Nanobody variants against a DUF4145 domain-containing protein

Target, an archaeal DUF4145 domain-containing protein: MMHQVLVDIQQALKEIQALPKGNIADFKRQKQEGARLKLKGAIQQLLEEAKNTDAYPLAQKLSVAKPEEMRLYLEKLANIAVDEEKNTNVRMPKLPSDVKDDITADLNEIQNCMKAGCYRSAVILCGRIMETALHRKYYDATGQDLLEKAPGTGLGNLIAKLSEKGVKLDPGLPNQIHLINQVRVFSVHTKKEPFSPSKNQAEAIVLYTIDILEKLFK

Starting nanobody, numbered sequentially along the chain: QVQLQESGGGLVQAGGSLRLSCAKSGRTSRIRVTGWFRQAPGKEREFVAAIMLNLGITNYADSVKGRFTILRDKGMNTAYLQMNSLEPEDTAVYYCAAGRFTLDSPENADFWGQGTQVTVSS

The two are predicted to dock like this:
């Protein structure tokens, strides 16, 4: 991981710059040469891990920097690594405790899918989140667990069943849920040619999913 | 209702770095995406970067990929644009934008900041 590689670089740099007391022999030269090899190897690993990331230009600058300049680049790279970790944390909407773990797991998986370019999988998971959320909303309204009473009820039927029980969804919410369901169905059931949503299409569906969760479980 | 306040702009030499900040205040609960656009003299406002606040998913204009990083803070009230390896062509007024939709074009933004000048000298 890039964070550990940065730590390794910092440690190797410290070893190069340390002044051992009372050491005048070739042992000091060999120890410094070992630390320089560790530094070179860690920088090469940093370049490989940073390739195709936003950190790569700074990693390249570090790789050719003089030792006295490296600390500045290391500080900037460490800030990017910490900030990237902050971006990877999913920020959860308020969820009922009994579905929170399942929906959290699905949202974390969606995040991983979006980062890896697996947009079809992200959209399918959005559909699963909607089924979980609507079943839970139906249980709130009726006391009945539709997964036990009517397994295989799809998103379209869930919306209809909620309406039959007088559950009012915010205006526009049923249309957003139907859009998610249509994209999921095309992603799973198309025989002739697989539907592969673009990044932008998947992002739109993810945004709808989060908005619906927040509106359902205020 | 929603106010966006940019900071961190200024003058920098080519190859240098700046970090822009965008603080959001007011009724921000409906904001799902925060991003940055820029406008150079005589040009139209163009997309730079955007981040989905809940999932941290980012998008970048091709011209800034690998050099700029958009980030959010823990509370999602502040977004940052870390700009590295700056070039004279990056000189522009940078605008923070926020909205409910993907910010790939200016018409999708619901709210705008006042802008902050970034000048990159040779």
């Amino acid at each position: 991981m890039m964070h550990q590689v940065l730590v390794d670089i910092q440690q190797a740099l410290k070893e190069i710059q340390a002044l051992p007391k009372g050491n005048i022999a070739d042992f000091k030269r060999q120890k410094q040469e070992g630390a320089r090899l560790k530094l070179k190897g860690a920088i090469q690993q940093l370049l490989e891990e940073a390739k195709n990331t936003d950190a790569y230009p700074l990693a390249q600058k570090l790789s050719v920097a003089k030792p006295e300049e490296m600390r500045l680049y290391l500080e900037k790279l460490a800030n990017i690594a910490v900030d990237e970790e902050k971006n990877t944390n999913v920020r959860m909407p308020k969820l009922p405790s009994d579905v929170k773990d399942d929906i959290t797991a699905d949202l974390n998986e969606i995040q991983n899918c979006m980062k890896a370019g697996c947009y079809r999988s992200a959209v399918i998971l959005c559909g699963r989140i909607m089924e979980t959320a609507l079943h839970r909303k139906y249980y709130d309204a009726t006391g009945q667990d539709l997964l036990e009473k009517a397994p295989g009820t799809g998103l379209g039927n869930l919306i209809a069943k909620l309406s039959e029980k007088g559950v009012k969804l915010d205006p526009g919410l049923p249309n957003q849920i139907h859009l998610i369901n249509q994209v999921r169905v095309f992603s799973v059931h198309t025989k002739k040619e697989p539907f592969s949503p673009s990044k932008n299409q998947a992002e739109a569906i993810v945004l709808y999913t989060i908005d619906i969760l927040e509106k359902l479980f205020k | 209702q929603v106010q966006l306040q940019e900071s961190g702009g200024g003058l920098v030499q080519a190859g240098g770095s700046l970090r822009l900040s965008c603080a959001k205040s007011g009724r921000t609960s409906r904001i799902r995406v925060t991003g940055w656009f820029r406008q150079a003299p005589g040009k139209e406002r163009e997309f730079v970067a955007a981040i989905m606040l809940n999932l941290g998913i980012t998008n970048y204009a091709d011209s800034v990929k690998g050099r700029f990083t958009i980030l959010r803070d823990k509370g999602m009230n502040t977004a940052y644009l870390q700009m590295n390896s700056l070039e004279p062509e990056d000189t522009a007024v940078y605008y923070c934008a926020a909205g409910r939709f993907t910010l790939d074009s200016p018409e999708n933004a619901d709210f705008w900041g006042q802008g902050t000048q970034v000048t990159v000298s040779s």

All structures and binding outcomes here were predicted by computer, and none was measured.

The binder with M52→F/L55→H, both in CDR2, was predicted to bind far worse than the starting design, which remained the template for further swaps. M52 had rested against target E203, V206 and L207, and L55 against target I110, Q111 and I210. The variant could not be placed reliably. Rings may fit poorly where these aliphatic chains sat, though neither swap was tested alone.

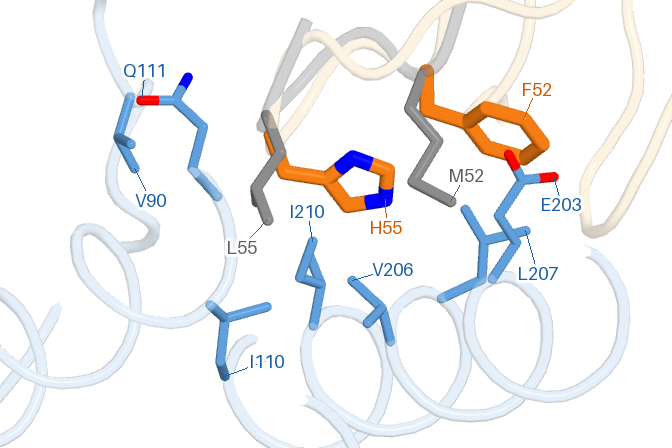
M52→F/L55→H overlaid on the template's pose near target I110, L207 and I210, with old side chains gray, new ones orange and target residues blue. In every panel, a dashed line is a polar contact in that particular model; some don't hold up in repeat predictions, and the text doesn't count them.

The variant bearing S29→L/G56→A outperformed the template in the prediction and replaced it. In CDR1, L29 only grazed target E214, as serine had. In CDR2, G56 had brushed target N87, whereas alanine, one methyl larger, settled against T88. The pose shifted, bringing binder I57 against target E203 and breaking the backbone hydrogen bond from binder I70 to target N87. Either swap could have been responsible.

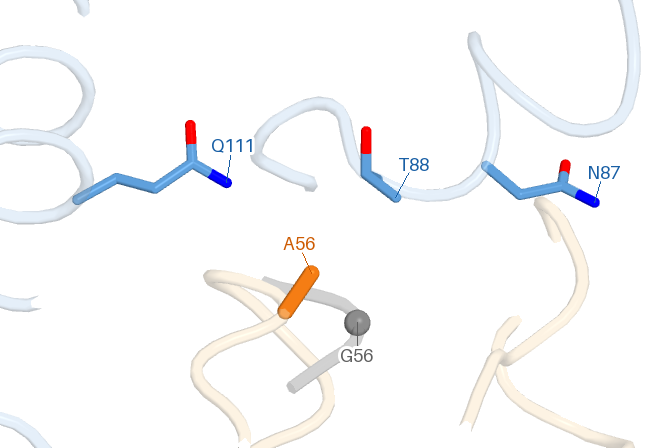
G56→A beside target N87, T88 and Q111.

With N54→E/A56→S, predicted binding went down. N54 in CDR2 had made two hydrogen bonds to the backbone of target loop residue R91 and touched target I210. No dependable pose emerged, but a charge beside that isoleucine, or a hydroxyl near target T88, may have been unwelcome.

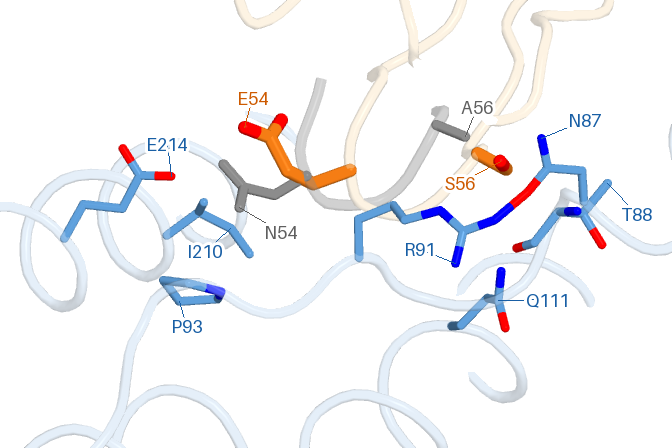
N54→E/A56→S near target T88, R91 and I210.

The computed outcome of N54→L/A56→G was a large loss of binding. Leucine cannot make asparagine's side-chain hydrogen bond to target R91, and glycine lacks the methyl available to meet target T88. Both are possible causes, as the new contacts were uncertain.

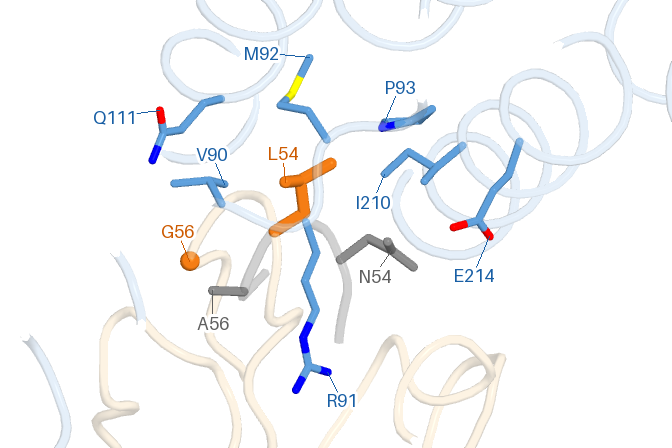
N54→L/A56→G near target R91, M92 and Q111.

For N54→Q/I57→L/F101→Y, the predicted change in binding was a decrease. Q54 kept the backbone pairing with target R91 but lost the side-chain hydrogen bond. L57 stayed on target M114 while trading E203 for Q111. In CDR3, F101 had leaned on target Y208, which Y101 hardly reached. Any of these lost contacts might have mattered.

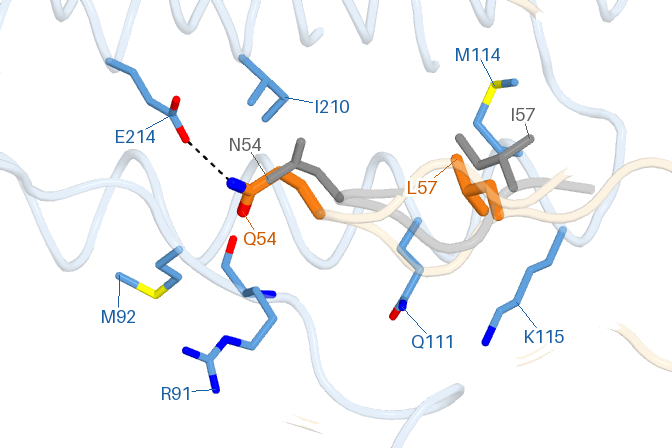
N54→Q/I57→L near target R91, Q111 and M114.

The binder with R30→K/M52→H/N54→H fell far short of the template in the model. R30 in CDR1 had only skirted target D211 and K215, whereas the histidines replaced residues seated against target V206, L207 and I210. Polar rings may suit that hydrophobic surface badly, but there was no trustworthy pose to confirm it.

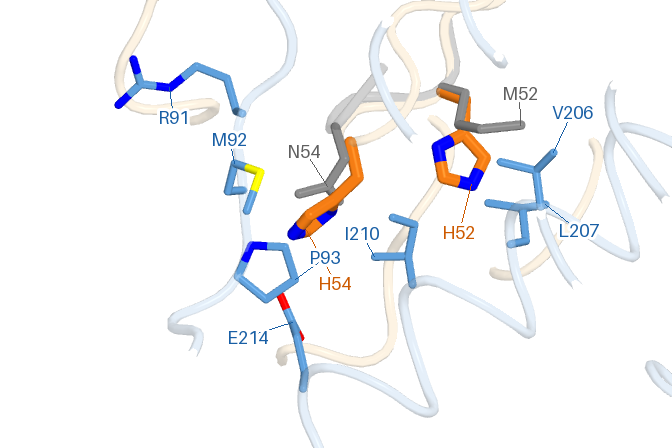
M52→H/N54→H overlaid on the template's pose near target R91, L207 and I210.

The variant bearing A56→R was predicted to underperform the template by a wide margin. Alanine had fitted against target T88, and with arginine the binder found no clear placement. This lone swap suggested that the site could not accommodate a long, charged side chain.

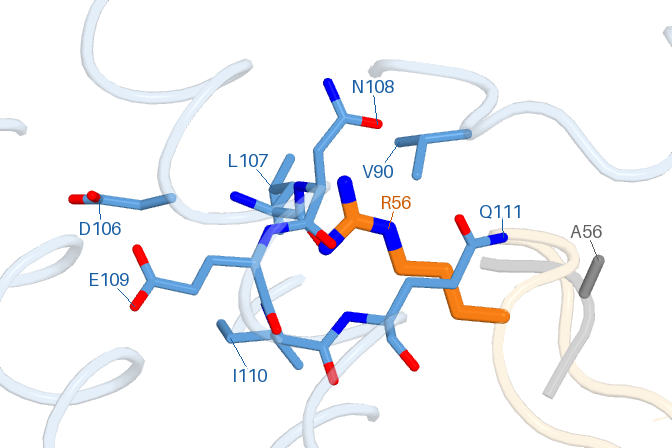
A56→R overlaid on the template's pose near target V90, L107 and Q111.

With R32→H in CDR1, modelled binding went up, and the variant became the template. Arginine had touched target L207 and formed salt bridges with D211 and E214. Histidine instead nestled against target I210, D211 and E214 and hydrogen-bonded to D211. Binder L55 also gained packing against target Q111, while binder A56 left target T88. A compact ring's close fit was apparently worth more than the salt bridges, which often contribute little when exposed to water.

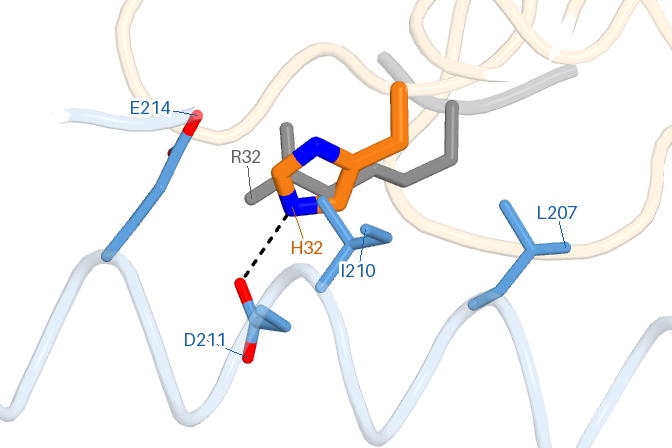
R32→H among target L207, I210, D211 and E214.

The predicted outcome of A56→R on this new template was a steep loss of binding. Alanine now made only glancing contact with target N87 and Q111, yet arginine again left the pose unresolved. Light contact evidently did not imply room for a large residue.

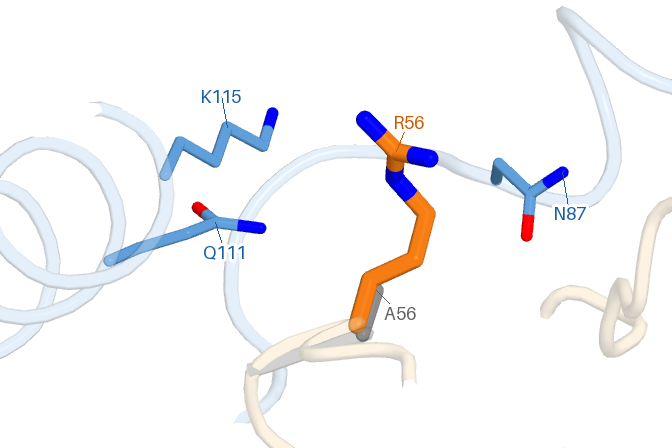
A56→R near target N87, Q111 and K115.

For N54→K/R100→L, the computed change in binding was a large decrease. N54 had been bonded to target R91 and lay against I210, while R100 in CDR3 scarcely met target L207. Lysine may have been repelled by target R91, although two swaps and no reliable structure left the cause open.

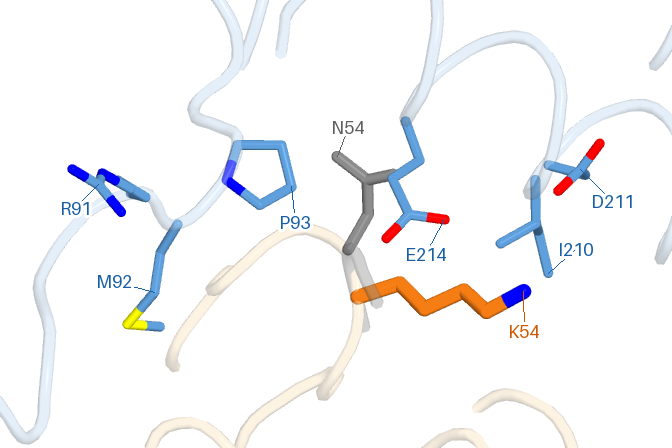
N54→K near target R91, M92 and I210.

The binder with R30→G/M52→I/I57→L was predicted to outbind the template, and all three swaps were carried forward. Glycine removed a positive charge near target K215, and its backbone hydrogen-bonded to target E214, which binder L29 now pressed against and binder H32 released. I52 kept target E203 and L207 but lost V206, and L57 kept target M114 but lost E203. Binder R72 also no longer sat close to target R91. Reduced charge repulsion plausibly helped, though no single swap could be credited.

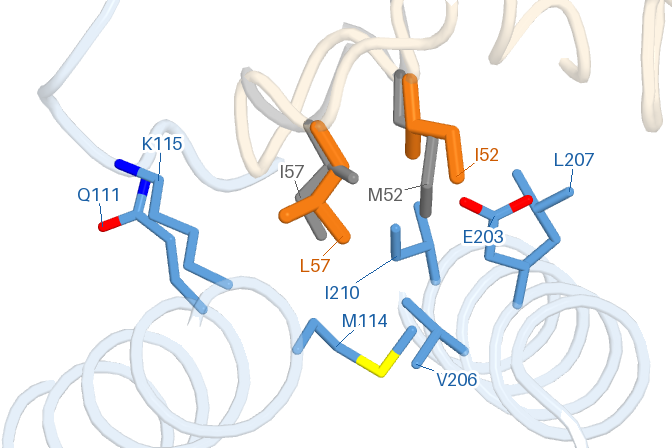
M52→I/I57→L near target M114, E203 and L207.

The variant bearing L55→W/L57→I did far worse than the template in the prediction. L55 had been tucked against target I110, Q111 and I210, and L57 against target M114. The new contacts could not be established. Since earlier templates had tolerated I57, tryptophan's bulk was the likelier problem.

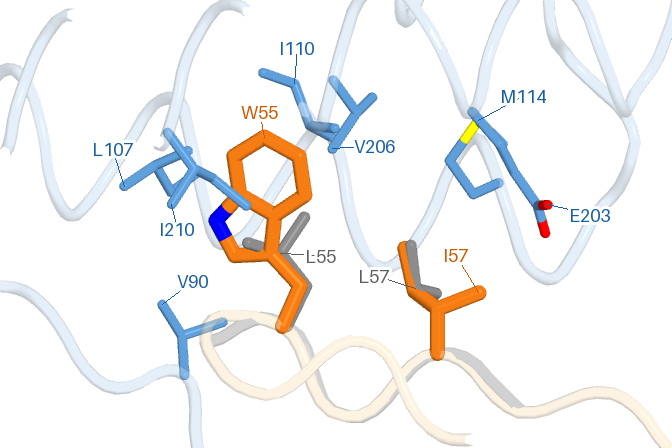
L55→W/L57→I overlaid on the template's pose near target I110, M114 and I210.

With L55→M/N59→F, expected binding dropped sharply. N59 in CDR2 had hydrogen-bonded to target K199 and E203, which a phenyl ring cannot do, and methionine lacks the branched shape that had met target I110 and I210. Without a credible pose, either change could have been to blame.

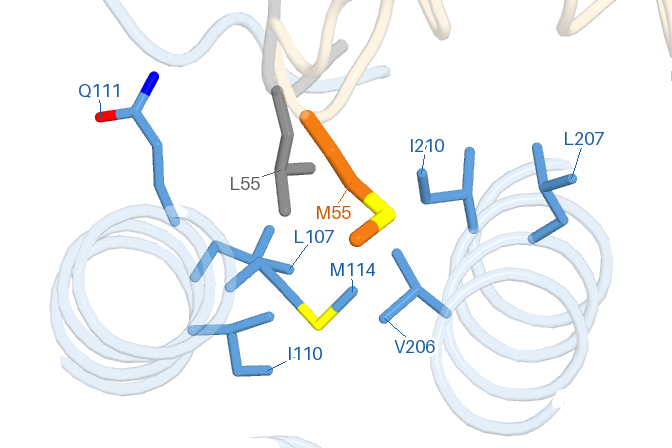
L55→M overlaid on the template's pose near target I110, Q111 and I210.

The modelled outcome of G30→Y/N54→V was no real change in binding, so the template stayed. Y30 kept the backbone bond to target E214 and added packing against E214 and K215. V54 lost the side-chain bond to target R91 but held the backbone pairing and reached M92. Binder L55 shifted its packing from target I110 and Q111 to V90, and binder L57 and F101 gained target K115 and D211, respectively. Gains and losses may have cancelled.

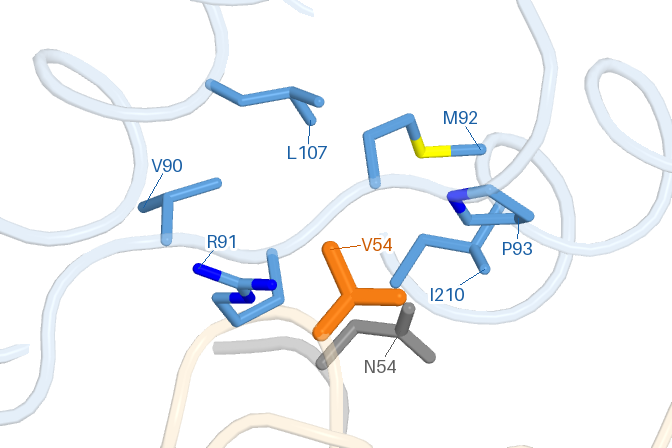
N54→V beside target R91, M92 and I210.

For T102→N in CDR3, the prediction was a large decrease in binding. T102 had made only faint contact with target L207, and the variant had no settled pose. The contacts did not explain this result.

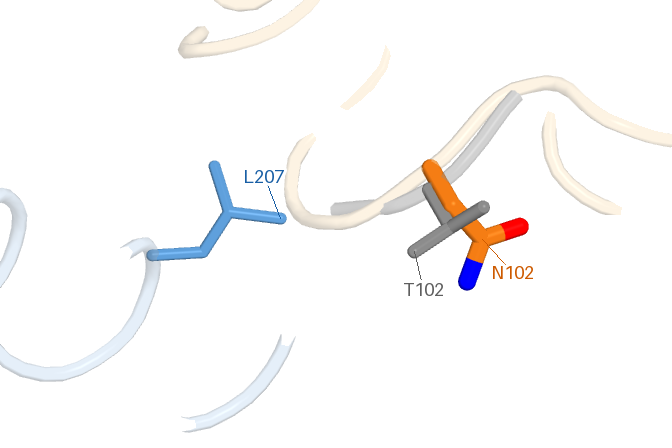
T102→N overlaid on the template's pose near target L207.

The binder with L29→F/N54→V outbound the template in the model and took its place. Where leucine had met only target E214, F29 spread across E214, K215 and K218, whose side-chain stems can offer a ring nonpolar surface. V54 again kept only the backbone pairing of the two bonds to target R91, and lay against M92 and I210. Binder L55 and L57 rearranged as in the other valine variant, and binder H32 regained target E214. Because N54→V had brought no gain alongside G30→Y, F29 probably contributed, though it was never tested alone.

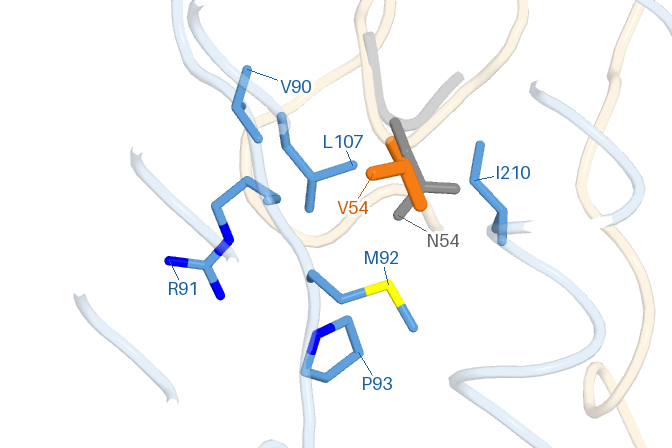
N54→V among target V90, R91, M92 and I210.

That variant was the best overall, with a confidently modelled interface and far better predicted binding than the start. It carried S29→F/R30→G/R32→H/M52→I/N54→V/G56→A/I57→L.

Final sequence: QVQLQESGGGLVQAGGSLRLSCAKSGRTFGIHVTGWFRQAPGKEREFVAAIILVLALTNYADSVKGRFTILRDKGMNTAYLQMNSLEPEDTAVYYCAAGRFTLDSPENADFWGQGTQVTVSS

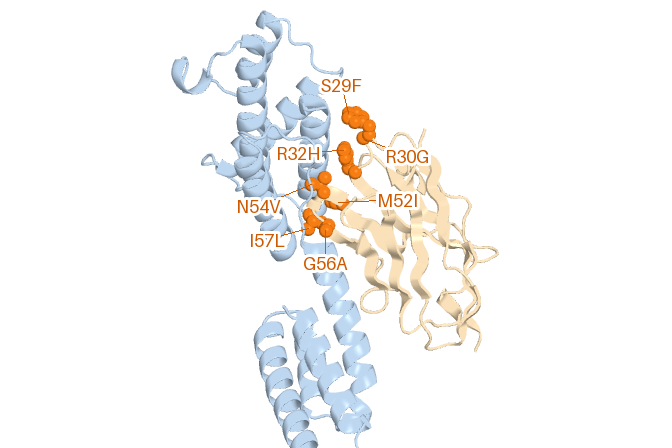
The final complex, with the target pale blue, the binder pale orange and side chains that differ from the start as orange spheres.

The predictions favored an interface carried mainly by CDR1 and CDR2. In CDR1, they preferred histidine at 32 against target I210, D211 and E214 and, in combination with other swaps, phenylalanine at 29 and an uncharged residue at 30 near target K215. In CDR2, they favored aliphatic side chains: I52 on target L207, a compact V54 paired with the backbone of target R91, L55 against target V90 and L107, and L57 on target M114. These went with a small residue at 56 and a polar N59 bonding to target K199 and E203. Unchanged binder residues gave support, including R19 and R100 in salt bridges with target D83 and D211, and F101 against target Y208. The swaps most clearly disfavored were A56→R and T102→N. Rings at 52, 55 or 59, and charged or larger residues at 54, also accompanied predicted losses, but only ever alongside other swaps.